Reading a nanobody interface on a PWWP domain

The target is a PWWP domain-containing protein from Pancrustacea, of which the sequence here may be a single domain. The binder is a nanobody, numbered sequentially along its chain rather than by an antibody convention.

Target sequence: MTEGYKLGDLVWAKMKGFSPWPGRVSIPTPELKHPKKGMSVQCIYFFGTNNYAWIEEHNIKPYQEHKEQLIKSSKSAAFKEACNQIEDYIVHPEVR

Starting nanobody: EVQLVESGGGLVQAGGSLRLSCVASGITISGHILAWYRQPPGNERDWVATIMGGSTAYADSVKGRFTVSRDNAKNTLYLQMNSLEPEDTATYYCWDYLAMIWGQGTLVTVSS

Computed backbone of the complex, before any changes:
């Protein structure tokens, strides 16, 4: 599999201090410009918290391929809610 | 022009407290993922704390002593630092994960 991520791809995204978190590759808001050319980042929408962030591609993994391990990586209520939201999104992608 | 400006640093004795502020201009930080980092003299920049929605995370060295928060009405990120130790001496920077910008930093010096 090549390393290209596409708009709408479901992922796990890692930030310091948090477990890998369920997210979706997204278009940045019109108010913000794309990062500098040559940067290997993706704009990620984070389920549960409804935040956007630029995340380095090496901190991103495909959602389904890693779900078995990563869905168990945290017991926090916030993480469980985020996992519930991405699973519900998979079933009802336009209802949110 | 988008800027983050830290303030509130200074000289404090060990055991004391400080509150740092990071005021954003040119963007609205409501809903952004924000973090504090610090750079001790002669060292690299280290992660301190992150706020993501209603969730916060802290480096082990500051857990229980530091609290990150935000005031969306003032477009400001805060770091409350209690029980300060000399090893907390550093320049403190705020970071916006969506705007991908750093502030210029505010110096905290903790004397024994």
């Amino acid at each position: 599999m090549t390393e290209g991520y596409k708009l709408g791809d479901l992922v796990w995204a890692k930030m310091k201090g948090f477990s890998p978190w369920p997210g979706r590759v997204s278009i940045p808001t019109p108010e913000l410009k794309h990062p500098k050319k040559g940067m290997s980042v993706q704009c990620i929408y984070f389920f549960g918290t409804n935040n956007y962030a630029w995340i380095e591609e090496h901190n991103i993994k495909p959602y389904q391929e890693h779900k078995e391990q990563l869905i168990k990586s945290s017991k926090s209520a916030a993480f469980k809610e985020a996992c519930n939201q991405i699973e519900d999104y998979i079933v009802h992608p336009e209802v949110r | 022009e988008v800027q983050l400006v830290e303030s509130g640093g200074g000289l404090v004795q060990a055991g004391g407290s400080l509150r740092l502020s990071c005021v954003a201009s040119g963007i609205t930080i409501s809903g952004h993922i924000l973090a504090w980092y610090r750079q001790p003299p002669g060292n690299e920049r280290d992660w301190v704390a992150t706020i993501m929605g209603g969730s916060t995370a802290y480096a082990d060295s500051v857990k229980g002593r530091f609290t990150v928060s935000r005031d969306n009405a003032k477009n400001t990120l805060y770091l409350q630092m209690n029980s300060l130790e000399p090893e907390d001496t550093a320049t403190y920077y705020c970071w916006d994960y969506l705007a991908m910008i750093w502030g210029q930093g505010t110096l905290v010096t903790v004397s024994s």

The site includes a target strand carrying Asn50, Asn51, Tyr52, Ala53 and Trp54, the strand residues Trp21 and Phe46, and loops running from Met15 to Phe18 and from Leu32 to Pro35. The nanobody meets it with all three CDR loops and its framework residue Trp47. Every structure and every verdict on binding here is computed, not measured.

Each mutant is compared with the baseline, the best design up to that point. Substituted residues always belong to the binder, and the partners they touch belong to the target.

We begin with A57E+L98F. Ala57 in CDR2 rests against the target's Gly17 and Phe18, while Leu98 in CDR3 touches Leu32 and Tyr52 and hydrogen-bonds to Trp54 through its backbone. Predicted affinity stands below that of the baseline. Both new residues keep the old partners, so contacts do not explain the drop. A charge beside Phe18 or a bulkier ring at 98 could be responsible.

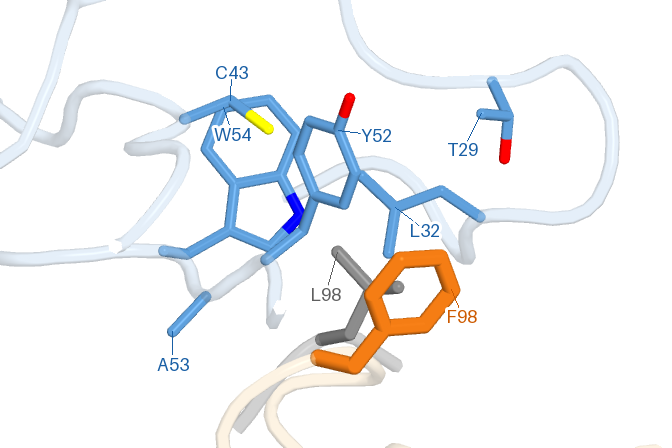
L98F beside the target's Leu32, Tyr52 and Trp54, with the old side chain gray, the new one orange and target residues blue. In every panel, a dashed line is a polar contact in that particular model; the text follows the consensus of the predictions, so the two can differ.

I33P changes a CDR1 residue that lies against the target's Met15, Phe46 and Asn51. For this mutant, predicted binding is lower. Proline trades Phe46 for Tyr52, and the binder's Gly31 loses its hydrogen bond to Asn51. A rigid residue with no backbone NH probably suits this stretch poorly.

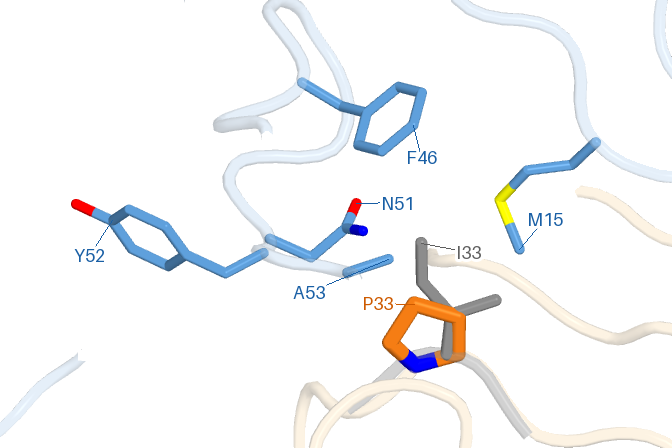
I33P with the target's Met15, Phe46, Asn51 and Tyr52.

I27F alters a CDR1 residue that only grazes the target's Leu32. Our calculations indicate that it favors complex formation. The ring settles against Leu32, the binder's Gly31 gains a backbone hydrogen bond with Tyr52, and Ile33 reaches Ala53. The larger hydrophobic group may help seat the loop along the target strand. This mutant becomes the baseline.

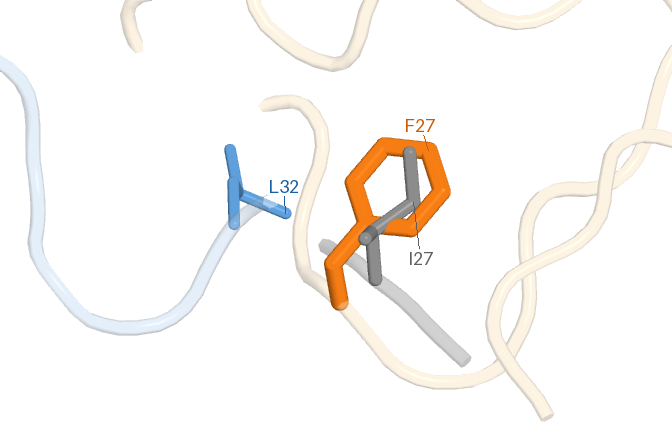
I27F next to the target's Leu32.

In I33F+L98I, the outgoing Ile33 touches the target's Met15, Phe46, Asn51 and Ala53, and Leu98 touches Leu32, Tyr52 and Trp54. Once these substitutions are made, the modelled interaction is badly undermined. The old partners remain, although the binder's Met52 loses Phe46. Crowding by the ring or awkward branching at 98 is plausible, but the contacts hardly account for so large a loss.

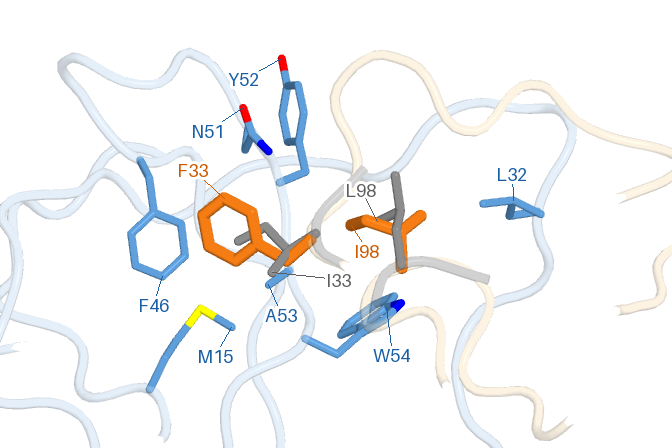
I33F+L98I among the target's Met15, Leu32, Phe46, Tyr52 and Trp54.

I33G+S55Q removes that same isoleucine side chain and lengthens Ser55, a CDR2 neighbor of the target's Phe18. Predicted binding remains comparable, and the baseline stays. Gly33 gives up side-chain packing but forms a backbone hydrogen bond with Tyr52, while Gln55 extends to Thr49 and Ala78. These gains may offset the losses, which include backbone bonds to Asn51.

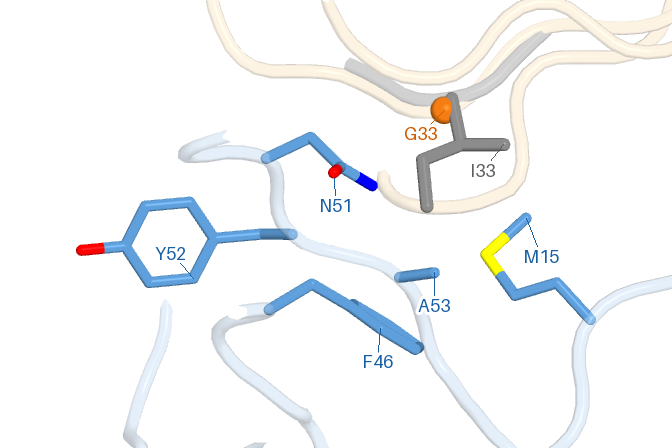
I33G with the target's Met15, Phe46, Asn51 and Tyr52.

Next is F27L+M100L. Phe27 leans on the target's Leu32, and Met100 in CDR3 covers His34, Pro35 and Trp54. Here computed binding stays where it was, so neither substitution is kept. Leu100 holds the same partners, whereas Leu27 finds no lasting contact. Either the Leu32 contact is dispensable or the change at 100 compensates.

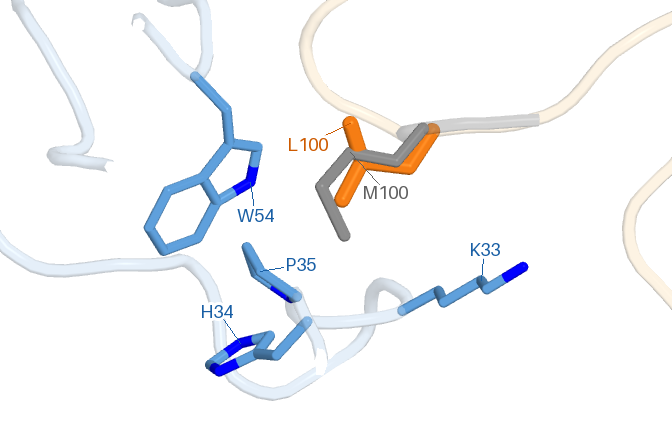
M100L against the target's His34, Pro35 and Trp54.

S55K replaces the serine beside the target's Phe18. Expected affinity stands below that of the baseline. Lysine keeps Phe18 and adds Ala78, but neither offers its charge a partner, which may make it costly to draw out of water. An added contact need not be a useful one.

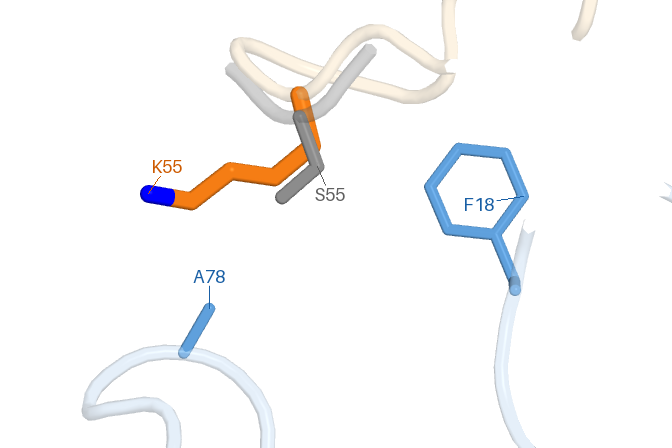
S55K with the target's Phe18 and Ala78.

H32L+A99L+M100I changes His32, which brushes the target's Leu32, Asn51 and Tyr52, along with Ala99 against Leu32 and Met100 on His34, Pro35 and Trp54. For this mutant, modelled binding is lower. Leu99 has no steady partner, Ile100 loses His34, and the new leucine at 32 only skims Asn51. The Phe27 contact and the Gly31 bond to Tyr52 also vanish, suggesting that CDR1 has shifted.

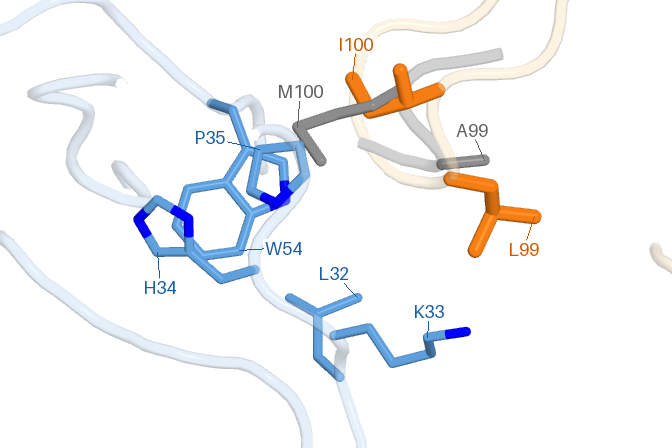
A99L+M100I near the target's Leu32, His34, Pro35 and Trp54.

F27L+I33W+L98A alters Phe27 at the target's Leu32, Ile33 in the patch around Met15 and Phe46, and Leu98 between Leu32 and Tyr52. The calculations indicate that it strongly disfavors complex formation. Trp33 touches Met15 and Phe18 and leaves the strand, Leu27 is disengaged, and Ala98 makes only faint contacts, without the hydrogen bond to Trp54. Too much bulk at 33 and too little at 98 could both contribute.

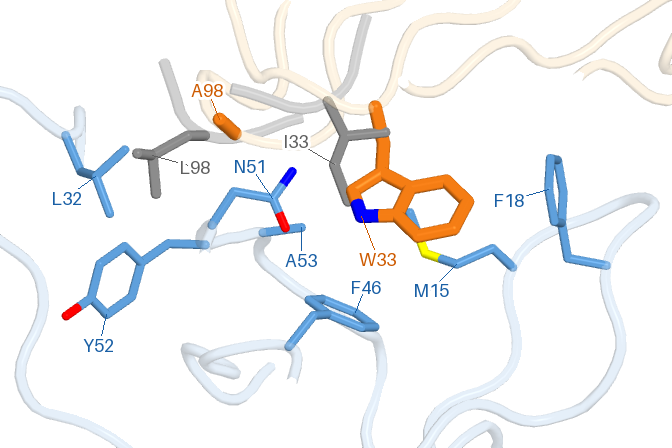
I33W+L98A with the target's Met15, Phe18, Leu32, Phe46 and Tyr52.

S55G strips the side chain from the serine next to the target's Phe18. Once it is made, the predicted interaction is undermined. Glycine hardly reaches Phe18, and its flexibility may also loosen CDR2.

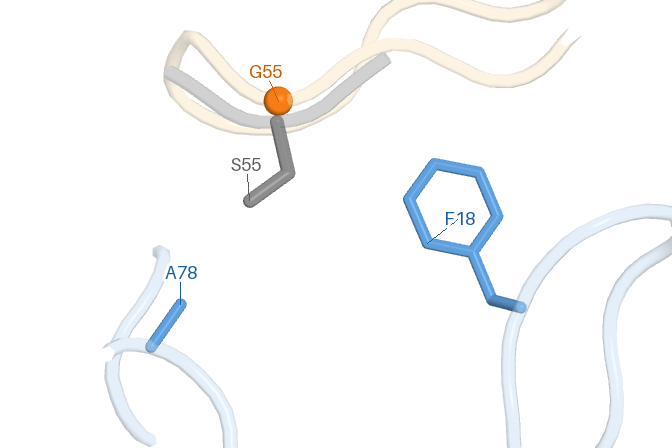
S55G near the target's Phe18 and Ala78.

G31N adds a side chain where the binder's backbone hydrogen-bonds to the target's Asn51 and Tyr52. Computed binding remains comparable, leaving the baseline in place. Asn31 bonds to the backbone of Asn50 and keeps Asn51, but the Tyr52 bond goes. This looks like an even exchange of polar contacts.

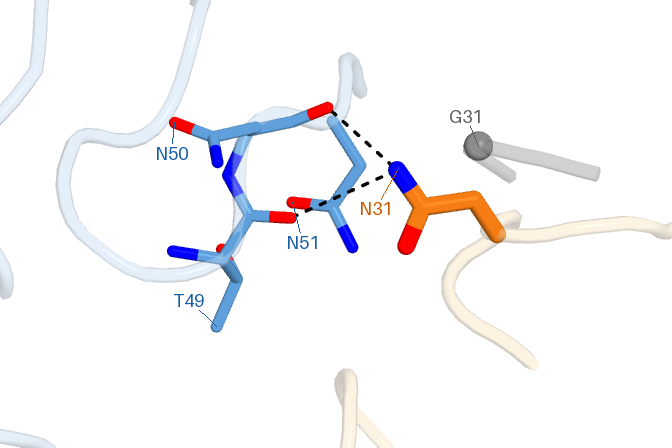
G31N beside the target's Thr49, Asn50 and Asn51.

M100R puts a charge in place of the methionine on the target's His34, Pro35 and Trp54. In this case, predicted binding stays where it was, and methionine is retained. Arginine loses His34 but still touches Pro35 and Trp54, probably using its hydrocarbon stem while its tip stays in water.

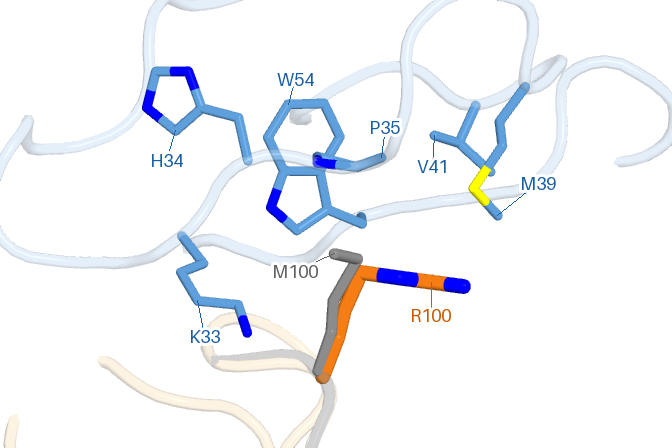
M100R with the target's His34, Pro35 and Trp54.

H32T+T50R+L98M touches all three loops. His32 lightly meets the target's Leu32, Asn51 and Tyr52, Thr50 sits against Phe18, and Leu98 engages Leu32, Tyr52 and Trp54. Predicted affinity stands far below that of the baseline. No reliable bound arrangement emerges, so there are no new contacts to read. A long, charged arginine may not fit against Phe18, but no substitution can be singled out.

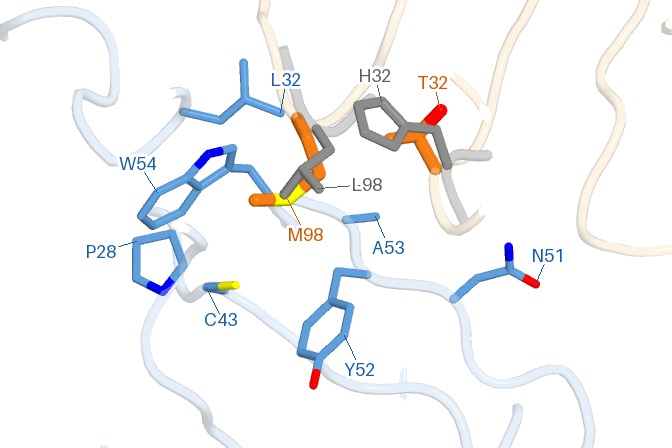
H32T+L98M with the target's Leu32, Asn51, Tyr52 and Trp54.

H32M+M52N changes the lightly engaged His32 together with Met52, a CDR2 residue nestled among the target's Phe18, Trp21, Phe46, Thr49 and Asn51. For this mutant, computed binding is much lower. Asn52 touches Thr49 and hydrogen-bonds to Asn51 but leaves all the aromatic rings, and Met32 has no stable partner. In PWWP domains, such rings typically form a cage for methylated lysine. Vacating this cluster is a likely cost, though the change at 32 may share the blame.

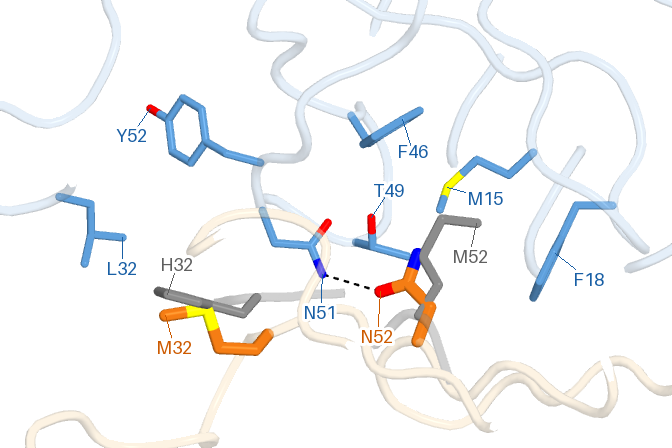
H32M+M52N with the target's Phe18, Leu32, Phe46, Thr49 and Asn51.

In G53V+A57P+L98P, the outgoing Gly53 bonds through its backbone to the target's Asn51, Ala57 rests on Gly17 and Phe18, and Leu98 bonds to Trp54. Our calculations indicate that the combination strongly disfavors complex formation. The complex cannot be modelled with confidence. All three substitutions restrict the backbone, and proline at 98 removes an NH, so distorted loops are a reasonable guess.

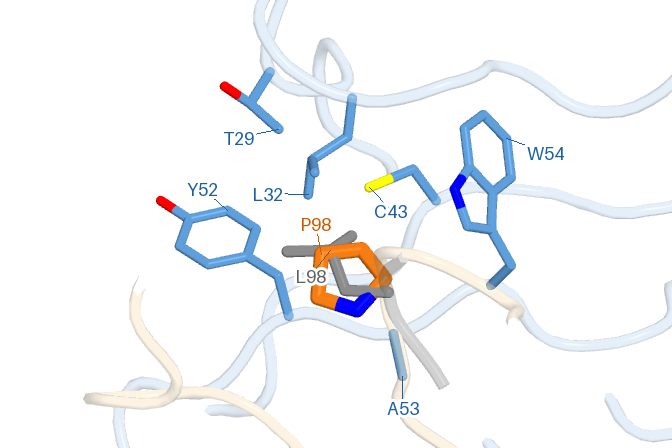
L98P laid onto the baseline's pose, near the target's Leu32, Tyr52 and Trp54.

M52I changes only the methionine among the target's Phe18, Trp21 and Phe46. Once it is made, the modelled interaction is undermined. Isoleucine keeps Phe18, Thr49 and Asn51 but loses Trp21 and Phe46. Since it too is hydrophobic, methionine's length and flexibility appear to be what matters.

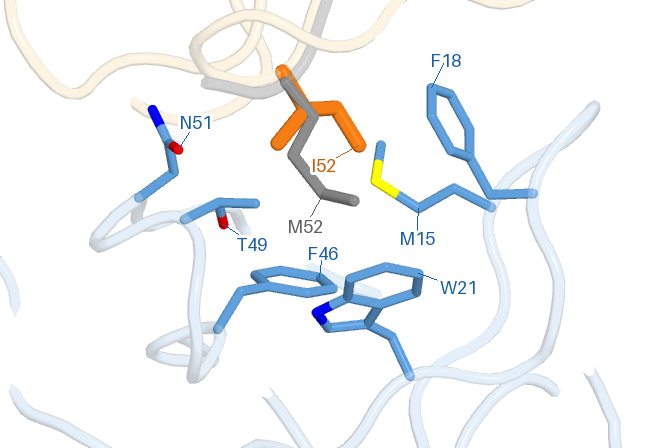
M52I among the target's Phe18, Trp21, Phe46 and Thr49.

I33T+Y97F replaces Ile33, against the target's Met15, Phe46, Asn51 and Ala53, and Tyr97 of CDR3, which touches Met15 and Ala53 and pairs its backbone with Trp54. Predicted binding improves. Thr33 keeps Met15, hydrogen-bonds to Asn51 and to the backbone of Tyr52, and pairs its own backbone with Tyr52. Phe97 keeps the tyrosine's contacts. A small hydroxyl side chain seems well matched to the strand edge, although dropping the hydroxyl at 97 may also help. Both substitutions enter the baseline.

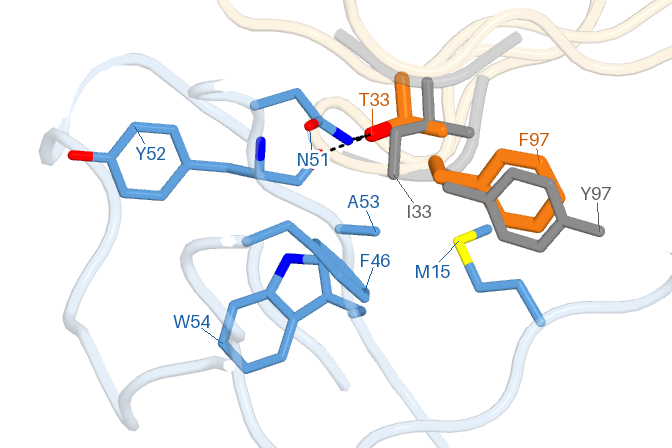
I33T+Y97F with the target's Met15, Asn51, Tyr52, Ala53 and Trp54.

G31R+S55A+M100L changes Gly31, backbone-paired with the target's Tyr52, Ser55, now only grazing Phe18, Thr49 and Ala78, and Met100, spread over Lys33, His34, Pro35 and Trp54. Here computed binding gets better. Arg31 keeps the backbone bond, lies along Tyr52 and hydrogen-bonds to Asn50. Ala55 stays peripheral, and Leu100 gives up only Lys33. The contacts point to arginine, but its share is not isolated. All three are carried forward.

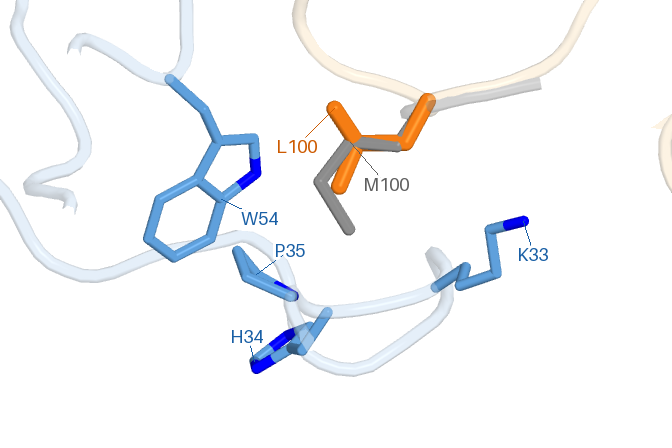
M100L with the target's Lys33, His34, Pro35 and Trp54.

R31G+T33I+F97Y restores three starting residues, replacing Arg31 at the target's Asn50 and Tyr52, Thr33 at Met15, Asn51 and Tyr52, and Phe97 at Met15, Ala53 and Trp54. Expected affinity stands below that of the baseline. Ile33 packs broadly and backbone bonds to Asn51 return, but the arginine's side-chain contacts and the threonine's hydrogen bonds disappear. Tyr97 matches the contacts of Phe97. This supports the three replaced residues as a group, and they stay.

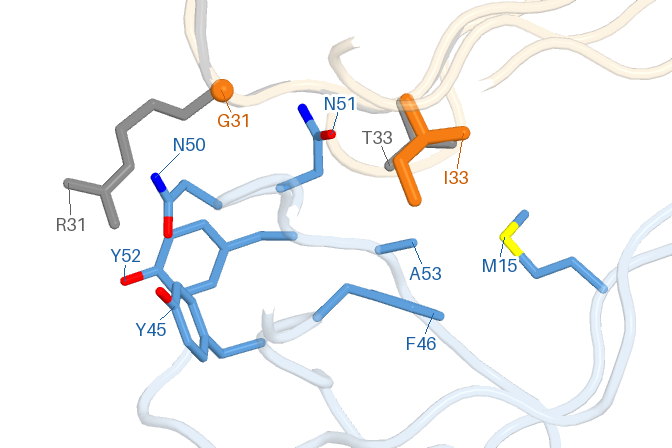
R31G+T33I with the target's Met15, Phe46, Asn50, Asn51 and Tyr52.

The best design overall therefore carries I27F+G31R+I33T+S55A+Y97F+M100L. It is predicted to bind far better than the start, with a confidently modelled interface.

Final nanobody: EVQLVESGGGLVQAGGSLRLSCVASGFTISRHTLAWYRQPPGNERDWVATIMGGATAYADSVKGRFTVSRDNAKNTLYLQMNSLEPEDTATYYCWDFLALIWGQGTLVTVSS

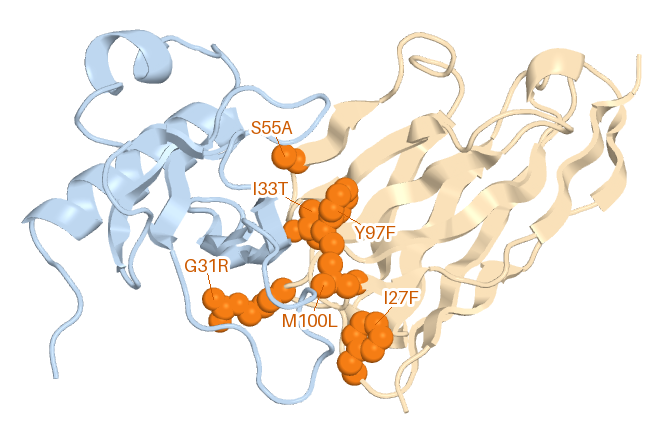
The final complex, with the target pale blue, the binder pale orange and side chains that differ from the start as orange spheres.

The predictions favor a binder that follows the target strand from Asn50 to Trp54. In CDR1, that means a small hydrogen-bonding residue at 33, such as threonine, and a long side chain at 31, such as arginine, reaching Asn50 and Tyr52. In CDR3, the favored arrangement has an aromatic ring at 97 over the target's Met15 and Ala53, leucine at 98 between Leu32 and Tyr52, and both backbones bonded to Trp54. The binder's Met52 supplies a long, flexible, nonpolar reach into Phe18, Trp21 and Phe46. Phenylalanine is favored at 27, while position 100 appears tolerant of leucine, methionine or arginine.

The predictions argue against proline at 33, a shorter or branched residue at 52, and lysine or glycine at 55. Large rings at 33, charges at 50 or 57, and replacements of the binder's His32 or Leu98 also warrant caution, though these appear only in mutants with several substitutions.